The surface this binder covers is part helix and part loop, with methionines, leucines and a proline lying among glutamates. It belongs to a carrier domain-containing protein from Legionellales, possibly shown here as just one domain. The binder is an antibody Fv, with heavy and light chains each numbered sequentially. All structures and binding outcomes here are computed predictions, and none comes from an assay.

Target sequence: MKHNLTEKIKNALIKVLNLDSNKNIISTTRLKEDLGLDSMSSLTFLMALEESIIGFIVDPETLESNHLETLDTITEYVLLQLKEAKDVYY

Starting design: VH: QVQLQQSGAELVRPGTSVKVSCKASGYTFTDYDMQWIKQRPGQGLEWIGVIIPAKDYTDYNANFKGKATLTADKSSSIVYMQLSSLTSDDSAVYFCARDLDPRLAIIGYWGQGTTLTVSS VL: DVVMTQTPLSLPVSLGDQASISCSSSQSSFPIKPYLLLHWYLQKPGQSPKLLIYKAIKRFSGVPDRFSGSGSGTYFTLKISRVEAEDLGVYFCSQPKKYLTTFGGGTKLEIK

Predicted starting complex, target first:
Amino acid sequence: MKHNLTEKIKNALIKVLNLDSNKNIISTTRLKEDLGLDSMSSLTFLMALEESIIGFIVDPETLESNHLETLDTITEYVLLQLKEAKDVYY
Amino acid sequence: QVQLQQSGAELVRPGTSVKVSCKASGYTFTDYDMQWIKQRPGQGLEWIGVIIPAKDYTDYNANFKGKATLTADKSSSIVYMQLSSLTSDDSAVYFCARDLDPRLAIIGYWGQGTTLTVSS
Amino acid sequence: DVVMTQTPLSLPVSLGDQASISCSSSQSSFPIKPYLLLHWYLQKPGQSPKLLIYKAIKRFSGVPDRFSGSGSGTYFTLKISRVEAEDLGVYFCSQPKKYLTTFGGGTKLEIK
């Protein structure tokens, strides 16, 4: 599940930022400094994740700037939101 | 088809209480939260409060504490708002509204509104 | 407290015109957060408000693509590329904080 999730996140970054499909994106890759993510592309990127990851919704109350620092930090934020969705519905 | 059907217009005297209903259909009632919004004639929109039926939880705008009381009947899928100690300032249209998603406070669906007129 | 300021208060138009309605928030935060919180509603005469655009740029189901939202910092714009008679009414922006929603004062889109 986490491996598939990470691949969906990488694919969204490649698509939103028009990166080469061969771009090496690893857990420590910095989204702004290494890939060029900015405010508007961040919004587009998060919306692409909501469309591709079933059950994922960005919660403005929990989203912080550090969640958009690296592939790992955004992946962990997505996992957190998927777990919290279960808690709300149970 | 999400639908929120509100009770009809009310004409009431100052100092009394009134209870407005909002019947929900087209979705699982306990999966979503219900909010209430006030609109005075020619004026903007003012948030009153929220009820979360699944948790028996309510929260209110400070301006409406002691004025508005929200309750729910889960078996009939109805939310009620009671307004107490009515004055002419309470004359307005009142809307119930459901969030778009239970995890977000985005108002997605609105009832048709209930007009309240408080006159002596 | 969040203050939402809408301009103009009234926007007279002819059918087929472009229209632009603005909304600003008194708060600042990290750049993407105000966008996620900014929503637009249309209240047609005699009707309840209806969700039009949420998260600053996303059209709600059934909203025509002549409506578009954009933003810069804490300043947000709703544009209508060609105004139709069904678009007339009062437009409200809003930002929630948890559930407590602050609405802008409204912009009336009207003929002439």
């Amino acid at each position: 599940m986490k491996h598939n999730l990470t691949e969906k996140i990488k694919n969204a970054l490649i698509k939103v930022l028009n990166l080469d499909s061969n771009k090496n994106i690893i857990s420590t890759t910095r989204l702004k400094e290494d890939l060029g993510l900015d405010s508007m592309s961040s919004l587009t990127f998060l919306m692409a994740l909501e469309e591709s990851i079933i059950g994922f919704i960005v919660d403005p109350e929990t989203l912080e700037s550090n969640h958009l620092e690296t592939l790992d930090t955004i992946t962990e934020y997505v996992l957190l939101q998927l777990k919290e969705a279960k808690d709300v519905y149970y | 088809q999400v639908q929120l059907q509100q009770s009809g217009a009310e004409l009431v005297r100052p100092g009394t209480s009134v209870k407005v209903s909002c019947k929900a259909s087209g979705y699982t009632f306990t999966d979503y939260d219900m909010q209430w919004i006030k609109q005075r004639p020619g004026q903007g929109l003012e948030w009153i409060g929220v009820i979360i039926p699944a948790k028996d939880y309510t929260d209110y705008n400070a301006n409406f504490k002691g004025k508005a009381t929200l309750t729910a009947d889960k078996s009939s899928s109805i939310v009620y708002m009671q307004l107490s100690s009515l004055t002419s300032d309470d004359s307005a249209v009142y809307f119930c509204a459901r969030d778009l998603d239970p995890r977000l406070a985005i108002i997605g669906y609105w009832g048709q509104g209930t007009t309240l007129t408080v006159s002596s | 407290d969040v203050v939402m300021t809408q301009t103009p208060l009234s926007l007279p138009v002819s059918l087929g015109d472009q229209a632009s309605i603005s909304c600003s928030s008194s708060q600042s935060s990290f750049p993407i957060k105000p966008y996620l919180l900014l929503h637009w509603y249309l209240q047609k005469p005699g009707q309840s408000p209806k969700l039009l655009i949420y998260k600053a740029i996303k059209r709600f189901s059934g909203v025509p693509d002549r409506f578009s939202g954009s933003g810069s910092g804490t300043y947000f714009t709703l544009k209508i590329s060609r105004v139709e008679a069904e678009d007339l009414g009062v437009y409200f922006c809003s930002q929630p904080k948890k559930y407590l929603t602050t609405f802008g004062g409204g912009t009336k889109l009207e003929i002439k």

At the outset, light CDR-L1 and CDR-L2 cover the target's helical stretch from Met40 to Glu50 and the loop around its Pro60, while heavy CDR-H3 meets target Ile57 and Tyr89. Each mutant is made from, and compared with, the baseline: the best design so far.

## Heavy 103 and light 30

Do heavy Arg103→Asn and light Phe30→Ile together strengthen binding? No, predicted binding gets far weaker. In CDR-H3, Arg103 hydrogen-bonds to the backbone of target Gly55 and lies against target Ile57 and Tyr89. In CDR-L1, Phe30 covers target Leu63, Glu64 and Ser65. Both replacements are smaller and may fall short, but the mutant cannot be placed reliably, and neither swap can be singled out.

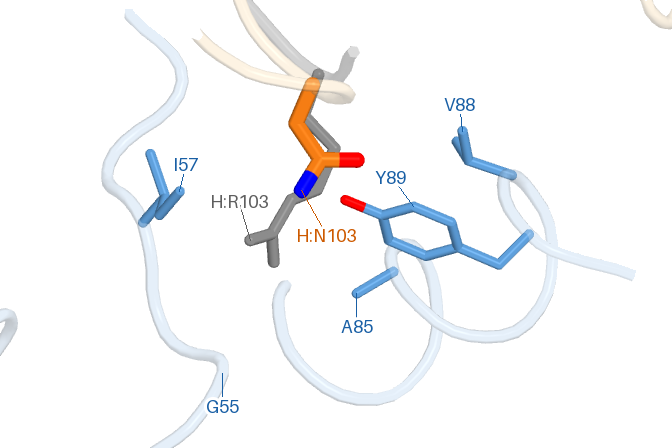
Heavy Arg103→Asn laid onto the earlier pose near target Gly55, Ile57 and Tyr89, with the old side chain gray, the new one orange and target residues blue. Here and below, any dashes link polar atoms that lie close in one sampled model; a bond that most other predictions lack is treated as absent in the text.

## Light 33

Would light Lys33→Gln make the binder stick better? No, modelled binding stays roughly where it is, and the baseline stands. This CDR-L1 lysine rests against target Pro60 and hydrogen-bonds to its backbone. Glutamine gives up the packing but keeps the bond, suggesting that a positive charge is not essential here.

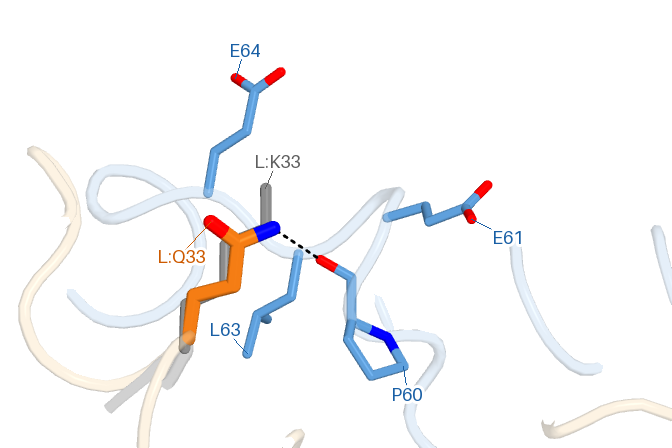
Light Lys33→Gln beside target Pro60, Glu61, Leu63 and Glu64.

## Heavy 102

What is the binding outcome of heavy Pro102→Tyr? A predicted reduction, so proline stays. It sits in CDR-H3 against target Tyr89, and the tyrosine mutant has no dependable pose. Proline restricts the backbone, so the swap may loosen the loop as well as add awkward bulk.

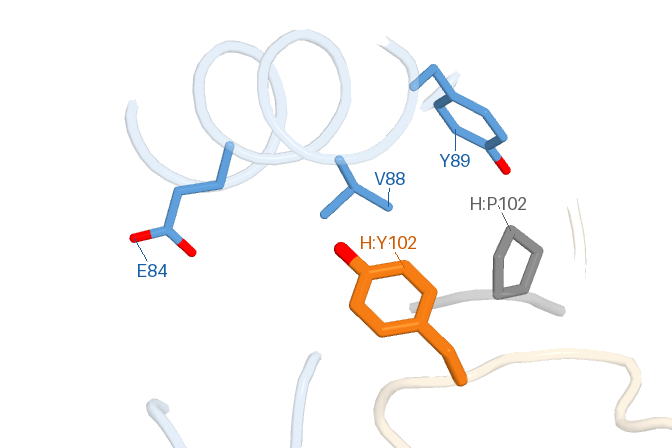
Heavy Pro102→Tyr laid onto the earlier pose near target Glu84, Val88 and Tyr89.

## Light 35

Does light Tyr35→Val give the target a stronger partner? No, an equivalent one by prediction, and it is not adopted. The CDR-L1 tyrosine touches target Met40 and Leu43, whereas valine reaches only Leu43. Meanwhile, heavy Leu104 meets target Asp59, and light Lys33 and Lys58 form salt bridges with target Glu64 and Glu50, respectively. These gains may offset the smaller hydrophobic contact.

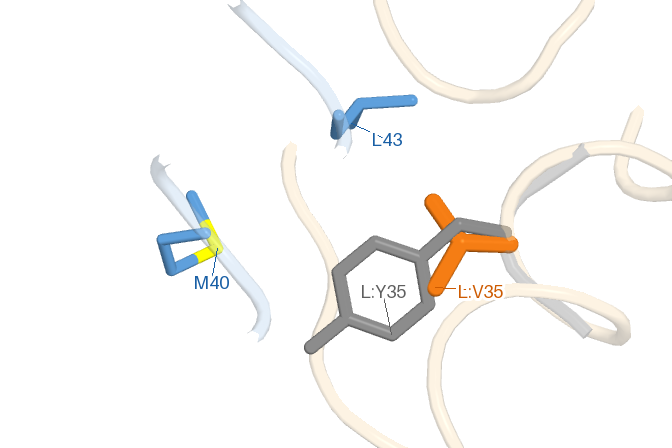
Light Tyr35→Val beside target Met40 and Leu43.

## Light 56

Is there any binding penalty from light Ala56→Leu? None; it is a large predicted bonus, and this mutant becomes the baseline. Alanine in CDR-L2 makes no steady contact, but leucine reaches target Met40 and Leu43. Light Ile32 also gains target Leu68, and light Tyr35 gains target Ser39. The longer nonpolar side chain probably fills vacant space and shields a greasy patch from water.

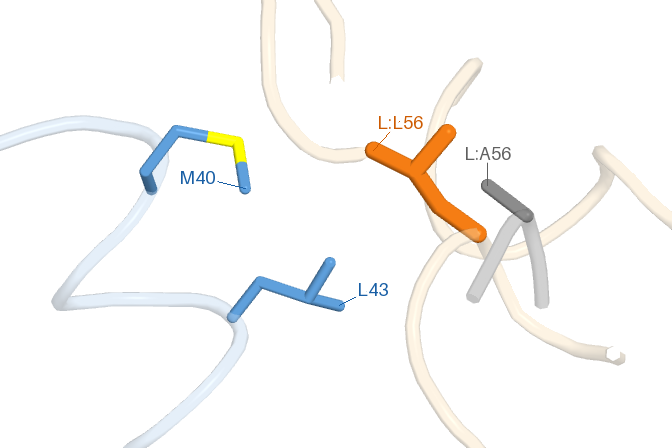
Light Ala56→Leu beside target Met40 and Leu43.

## Light 57

Does light Ile57→Ser strengthen binding? No, computed binding gets weaker, and isoleucine stays. From CDR-L2 it lies across target Leu43, Thr44 and Met47, while serine merely grazes Leu43 and Met47. Light Ile32 loses target Leu68, although light Lys98 gains a backbone hydrogen bond to target Glu61. A small polar residue seems a poor cover for this largely hydrophobic helix face.

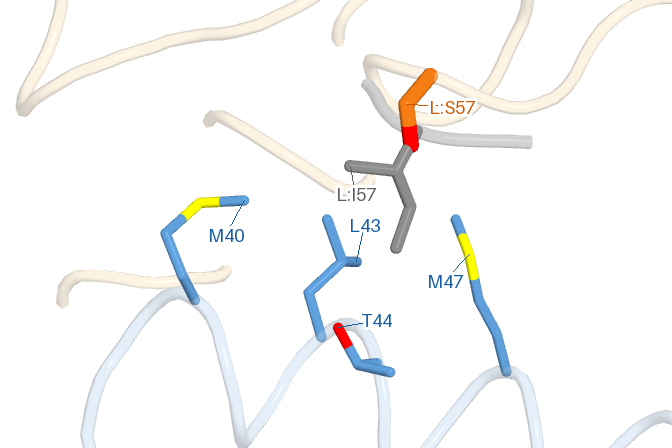
Light Ile57→Ser beside target Met40, Leu43, Thr44 and Met47.

## Light 37

Would light Leu37→Trp help the binder stick? No, it makes predicted binding far worse and is dropped. The CDR-L1 leucine nestles against target Pro60; with tryptophan, no convincing arrangement emerges. The broad, rigid ring may be too large for the space, though there are no new contacts to confirm this.

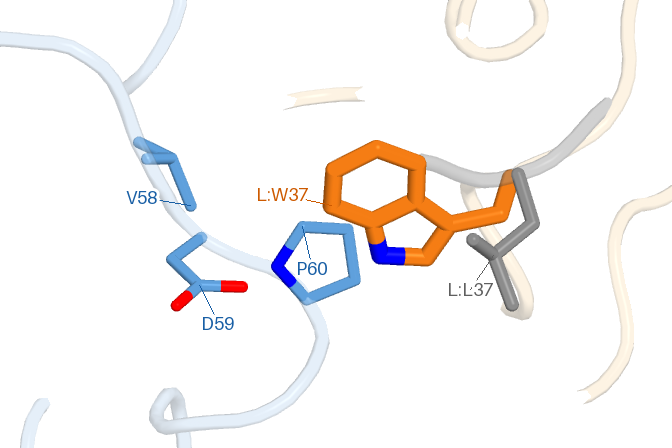
Light Leu37→Trp laid onto the earlier pose near target Val58, Asp59 and Pro60.

## Light 36

How does binding respond to light Leu36→Trp? With a large predicted reduction, leaving the baseline unchanged. This CDR-L1 leucine links target Leu43 on the helix with Val58 and Pro60 in the loop. Tryptophan keeps the latter pair, adds target Leu46 and Leu63, and hydrogen-bonds to target Glu50, but it loses Leu43 and the pose shifts. Light Tyr35 leaves target Ser39 and Met40, and light Ile32 leaves target Leu68. The ring apparently wins its own contacts at its neighbours' expense.

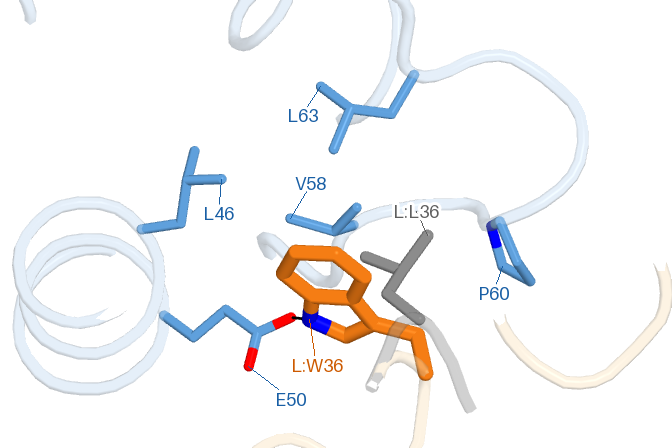
Light Leu36→Trp, with the old binder laid onto the new pose, among target Leu46, Glu50, Val58, Pro60 and Leu63.

## Light 35 and 56

Do light Tyr35→Asn and Leu56→Phe make a stronger partner for the target? No, a far weaker one is predicted, and neither is kept. Both original residues touch target Met40 and Leu43, with Tyr35 also reaching Ser39. The mutant's placement is too uncertain to read. Asparagine brings a polar amide to this greasy patch and phenylalanine a bulky ring, so either or both could be responsible.

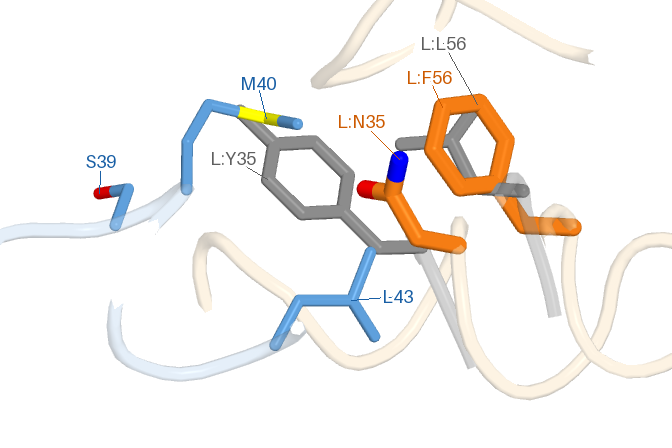
Light Tyr35→Asn and Leu56→Phe near target Ser39, Met40 and Leu43.

## Light 37 and 57

Any binding penalty from light Leu37→Val with Ile57→Gly? Yes, a large computed penalty, so the baseline holds. Leu37 meets target Pro60, and light Ile57 covers target Leu43, Thr44 and Met47. Shortening one side chain and removing the other probably strips hydrophobic contact from both areas. The mutant finds no trustworthy pose, and each swap's share is unknown.

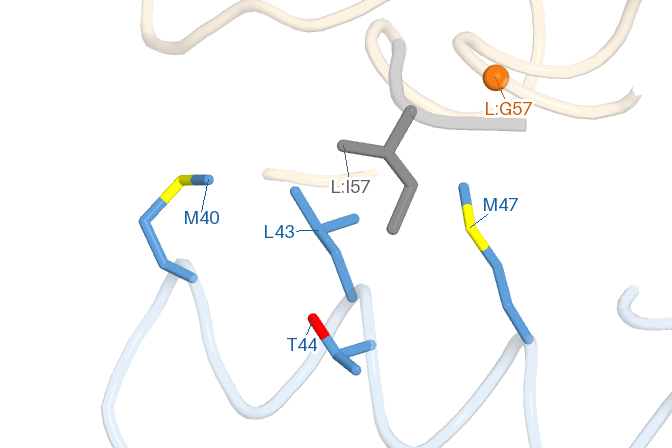
Light Ile57→Gly near target Met40, Leu43, Thr44 and Met47.

## Light 56 again

Does light Leu56→Ile strengthen binding? No, predicted binding gets far weaker, and leucine remains. Its contacts with target Met40 and Leu43 give way to a complex that cannot be modelled with confidence. The two residues are isomers, but isoleucine branches closer to the backbone. That suggests shape matters here beyond hydrophobicity, whether for the fit to the target or for the loop's own conformation.

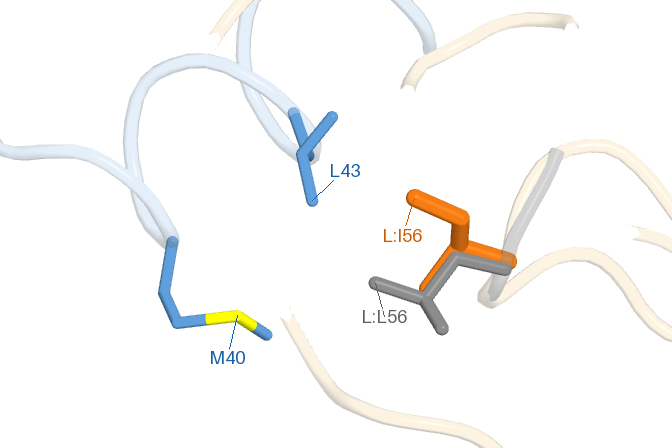
Light Leu56→Ile near target Met40 and Leu43.

## Heavy 103

Would heavy Arg103→Thr make the binder stick better? No, it makes modelled binding far worse and is set aside. In this baseline, arginine lies against target Ile57; the threonine mutant has no reliable placement. As with asparagine earlier, a short polar side chain may lack the necessary reach, though the modest contact lost does not fully explain so large a drop.

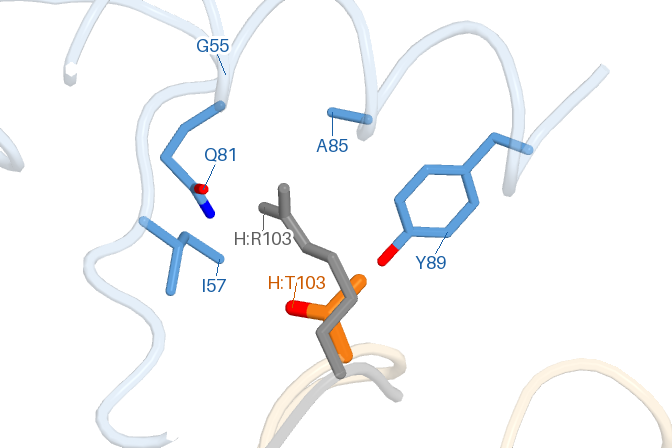
Heavy Arg103→Thr laid onto the earlier pose near target Gly55, Ile57 and Tyr89.

## Light 35 again

What is the binding outcome of light Tyr35→Phe? A predicted improvement, which becomes the baseline. Both rings touch target Ser39, Met40 and Leu43, and light Ile32 loses target Leu68, so the contacts alone do not explain the gain. Removing the hydroxyl may spare the cost of burying a polar group. Valine, which broke even in an earlier baseline, also lacks the hydroxyl but covers less of the patch.

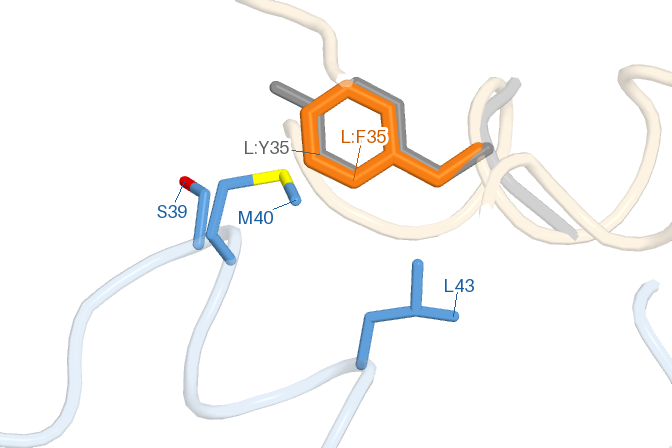
Light Tyr35→Phe beside target Ser39, Met40 and Leu43.

## Light 57 again

Does light Ile57→Phe offer the target a stronger partner? No, a weaker one by prediction, so isoleucine is retained. In this baseline it touches target Leu43, while phenylalanine spreads over target Met40, Leu43, Thr44 and Met47. The wider contact does not account for the loss. Since serine also fares worse, a medium-sized aliphatic side chain may simply fit best.

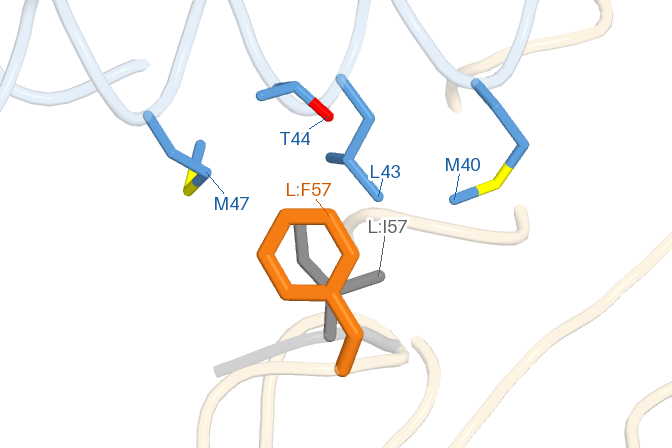
Light Ile57→Phe beside target Met40, Leu43, Thr44 and Met47.

## Light 30 and 34

Is there a binding penalty from light Phe30→Asn with Pro34→Leu? None; the pair brings a large predicted bonus and becomes the baseline. Phe30 covers target Leu63, Glu64 and Ser65, whereas asparagine only brushes the last two. Neither residue at light 34 makes steady contact. Elsewhere, light Lys58 gains a salt bridge with target Glu51. Replacing a ring and a proline might let CDR-L1 settle differently, but the contacts explain little, and neither swap can take the credit alone.

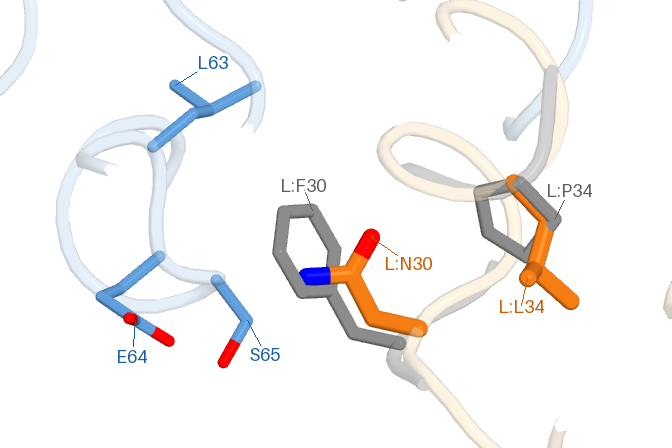
Light Phe30→Asn and Pro34→Leu with target Leu63, Glu64 and Ser65.

## Heavy 101 and light 32

Do heavy Asp101→Asn and light Ile32→Pro strengthen binding? No, computed binding gets weaker, and both are discarded. Either residue at heavy 101 only skims target Ile57. In CDR-L1, Ile32 touches target Ser39 and Ser42, while proline touches target Ser42 and Leu68. Light Pro31 picks up target Ser39, and light Lys98 gains a backbone hydrogen bond to target Glu61. However, heavy Arg103 and Leu104 both lose target Ile57. That may be the cost, though it cannot be traced to one swap.

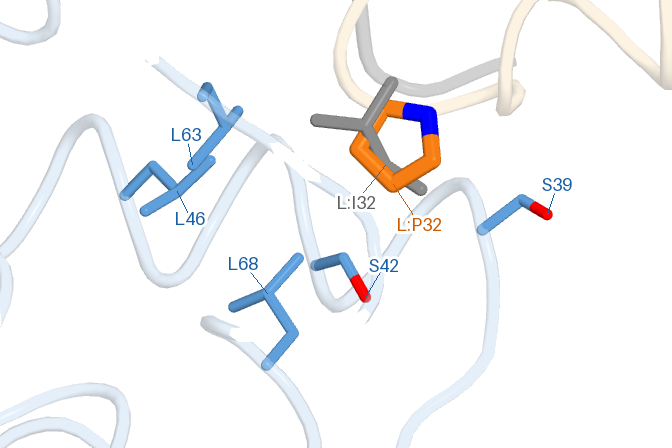
Light Ile32→Pro near target Ser39, Ser42, Leu46, Leu63 and Leu68.

## Light 56 revisited

Would light Leu56→Tyr improve the binder's hold? No, it makes predicted binding far worse and is not kept. Leucine meets target Met40 and Leu43, but tyrosine hardly reaches even Leu43. Light Phe35, Lys55 and Ile57 lose target Ser39, Met47 and Leu43, respectively, while heavy Pro102, Arg103 and Leu104 gain target Val88, Ala85 and Asp59. The bulky, polar-tipped ring seems to lever the light chain away from the helix.

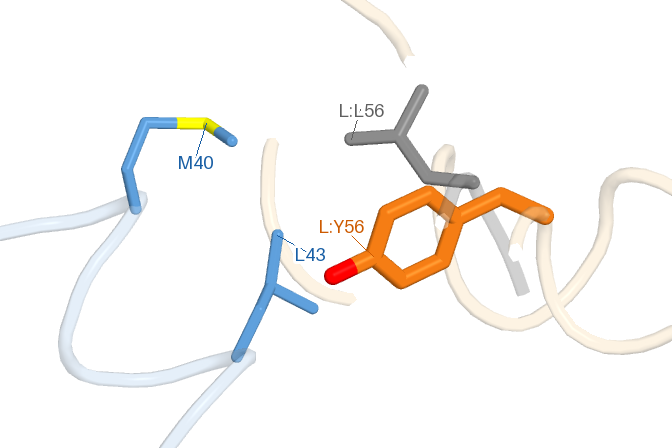
Light Leu56→Tyr near target Met40 and Leu43.

## What this target wants

The best design overall carries light Phe30→Asn, Pro34→Leu, Tyr35→Phe and Ala56→Leu, with the heavy chain unchanged. It is predicted to bind far better than the start, and its interface is modelled with confidence.

Final design: VH: QVQLQQSGAELVRPGTSVKVSCKASGYTFTDYDMQWIKQRPGQGLEWIGVIIPAKDYTDYNANFKGKATLTADKSSSIVYMQLSSLTSDDSAVYFCARDLDPRLAIIGYWGQGTTLTVSS VL: DVVMTQTPLSLPVSLGDQASISCSSSQSSNPIKLFLLLHWYLQKPGQSPKLLIYKLIKRFSGVPDRFSGSGSGTYFTLKISRVEAEDLGVYFCSQPKKYLTTFGGGTKLEIK

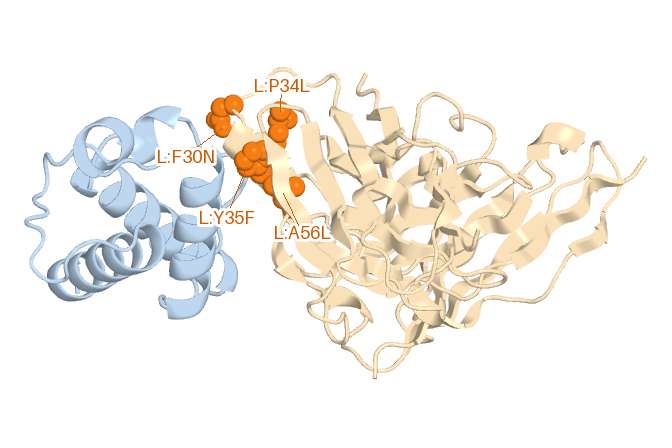
The whole final complex, with the target pale blue, the binder pale orange and side chains that differ from the start as orange spheres.

Above all, the predictions favor closely fitted hydrophobic cover for target Met40, Leu43 and Met47: leucine at light 56, phenylalanine at light 35 and isoleucine at light 57. Leucines at light 36 and 37 extend that cover to target Pro60, while heavy Arg103 and Leu104 hold target Ile57.

Around this core, light Lys55, Lys58 and Lys33 pair with target Glu50, Glu51 and Glu64, respectively, although glutamine serves about as well at light 33 in the starting design. Light Asn30 and Leu34 are favored as a pair, with their separate roles unresolved.

The predictions argue against tryptophan at light 36 or 37, isoleucine or tyrosine at light 56, serine or phenylalanine at light 57, tyrosine at heavy 102 and threonine at heavy 103. They favor a side chain that fills the available space while leaving its neighbours' contacts intact, even over one that touches more of the target.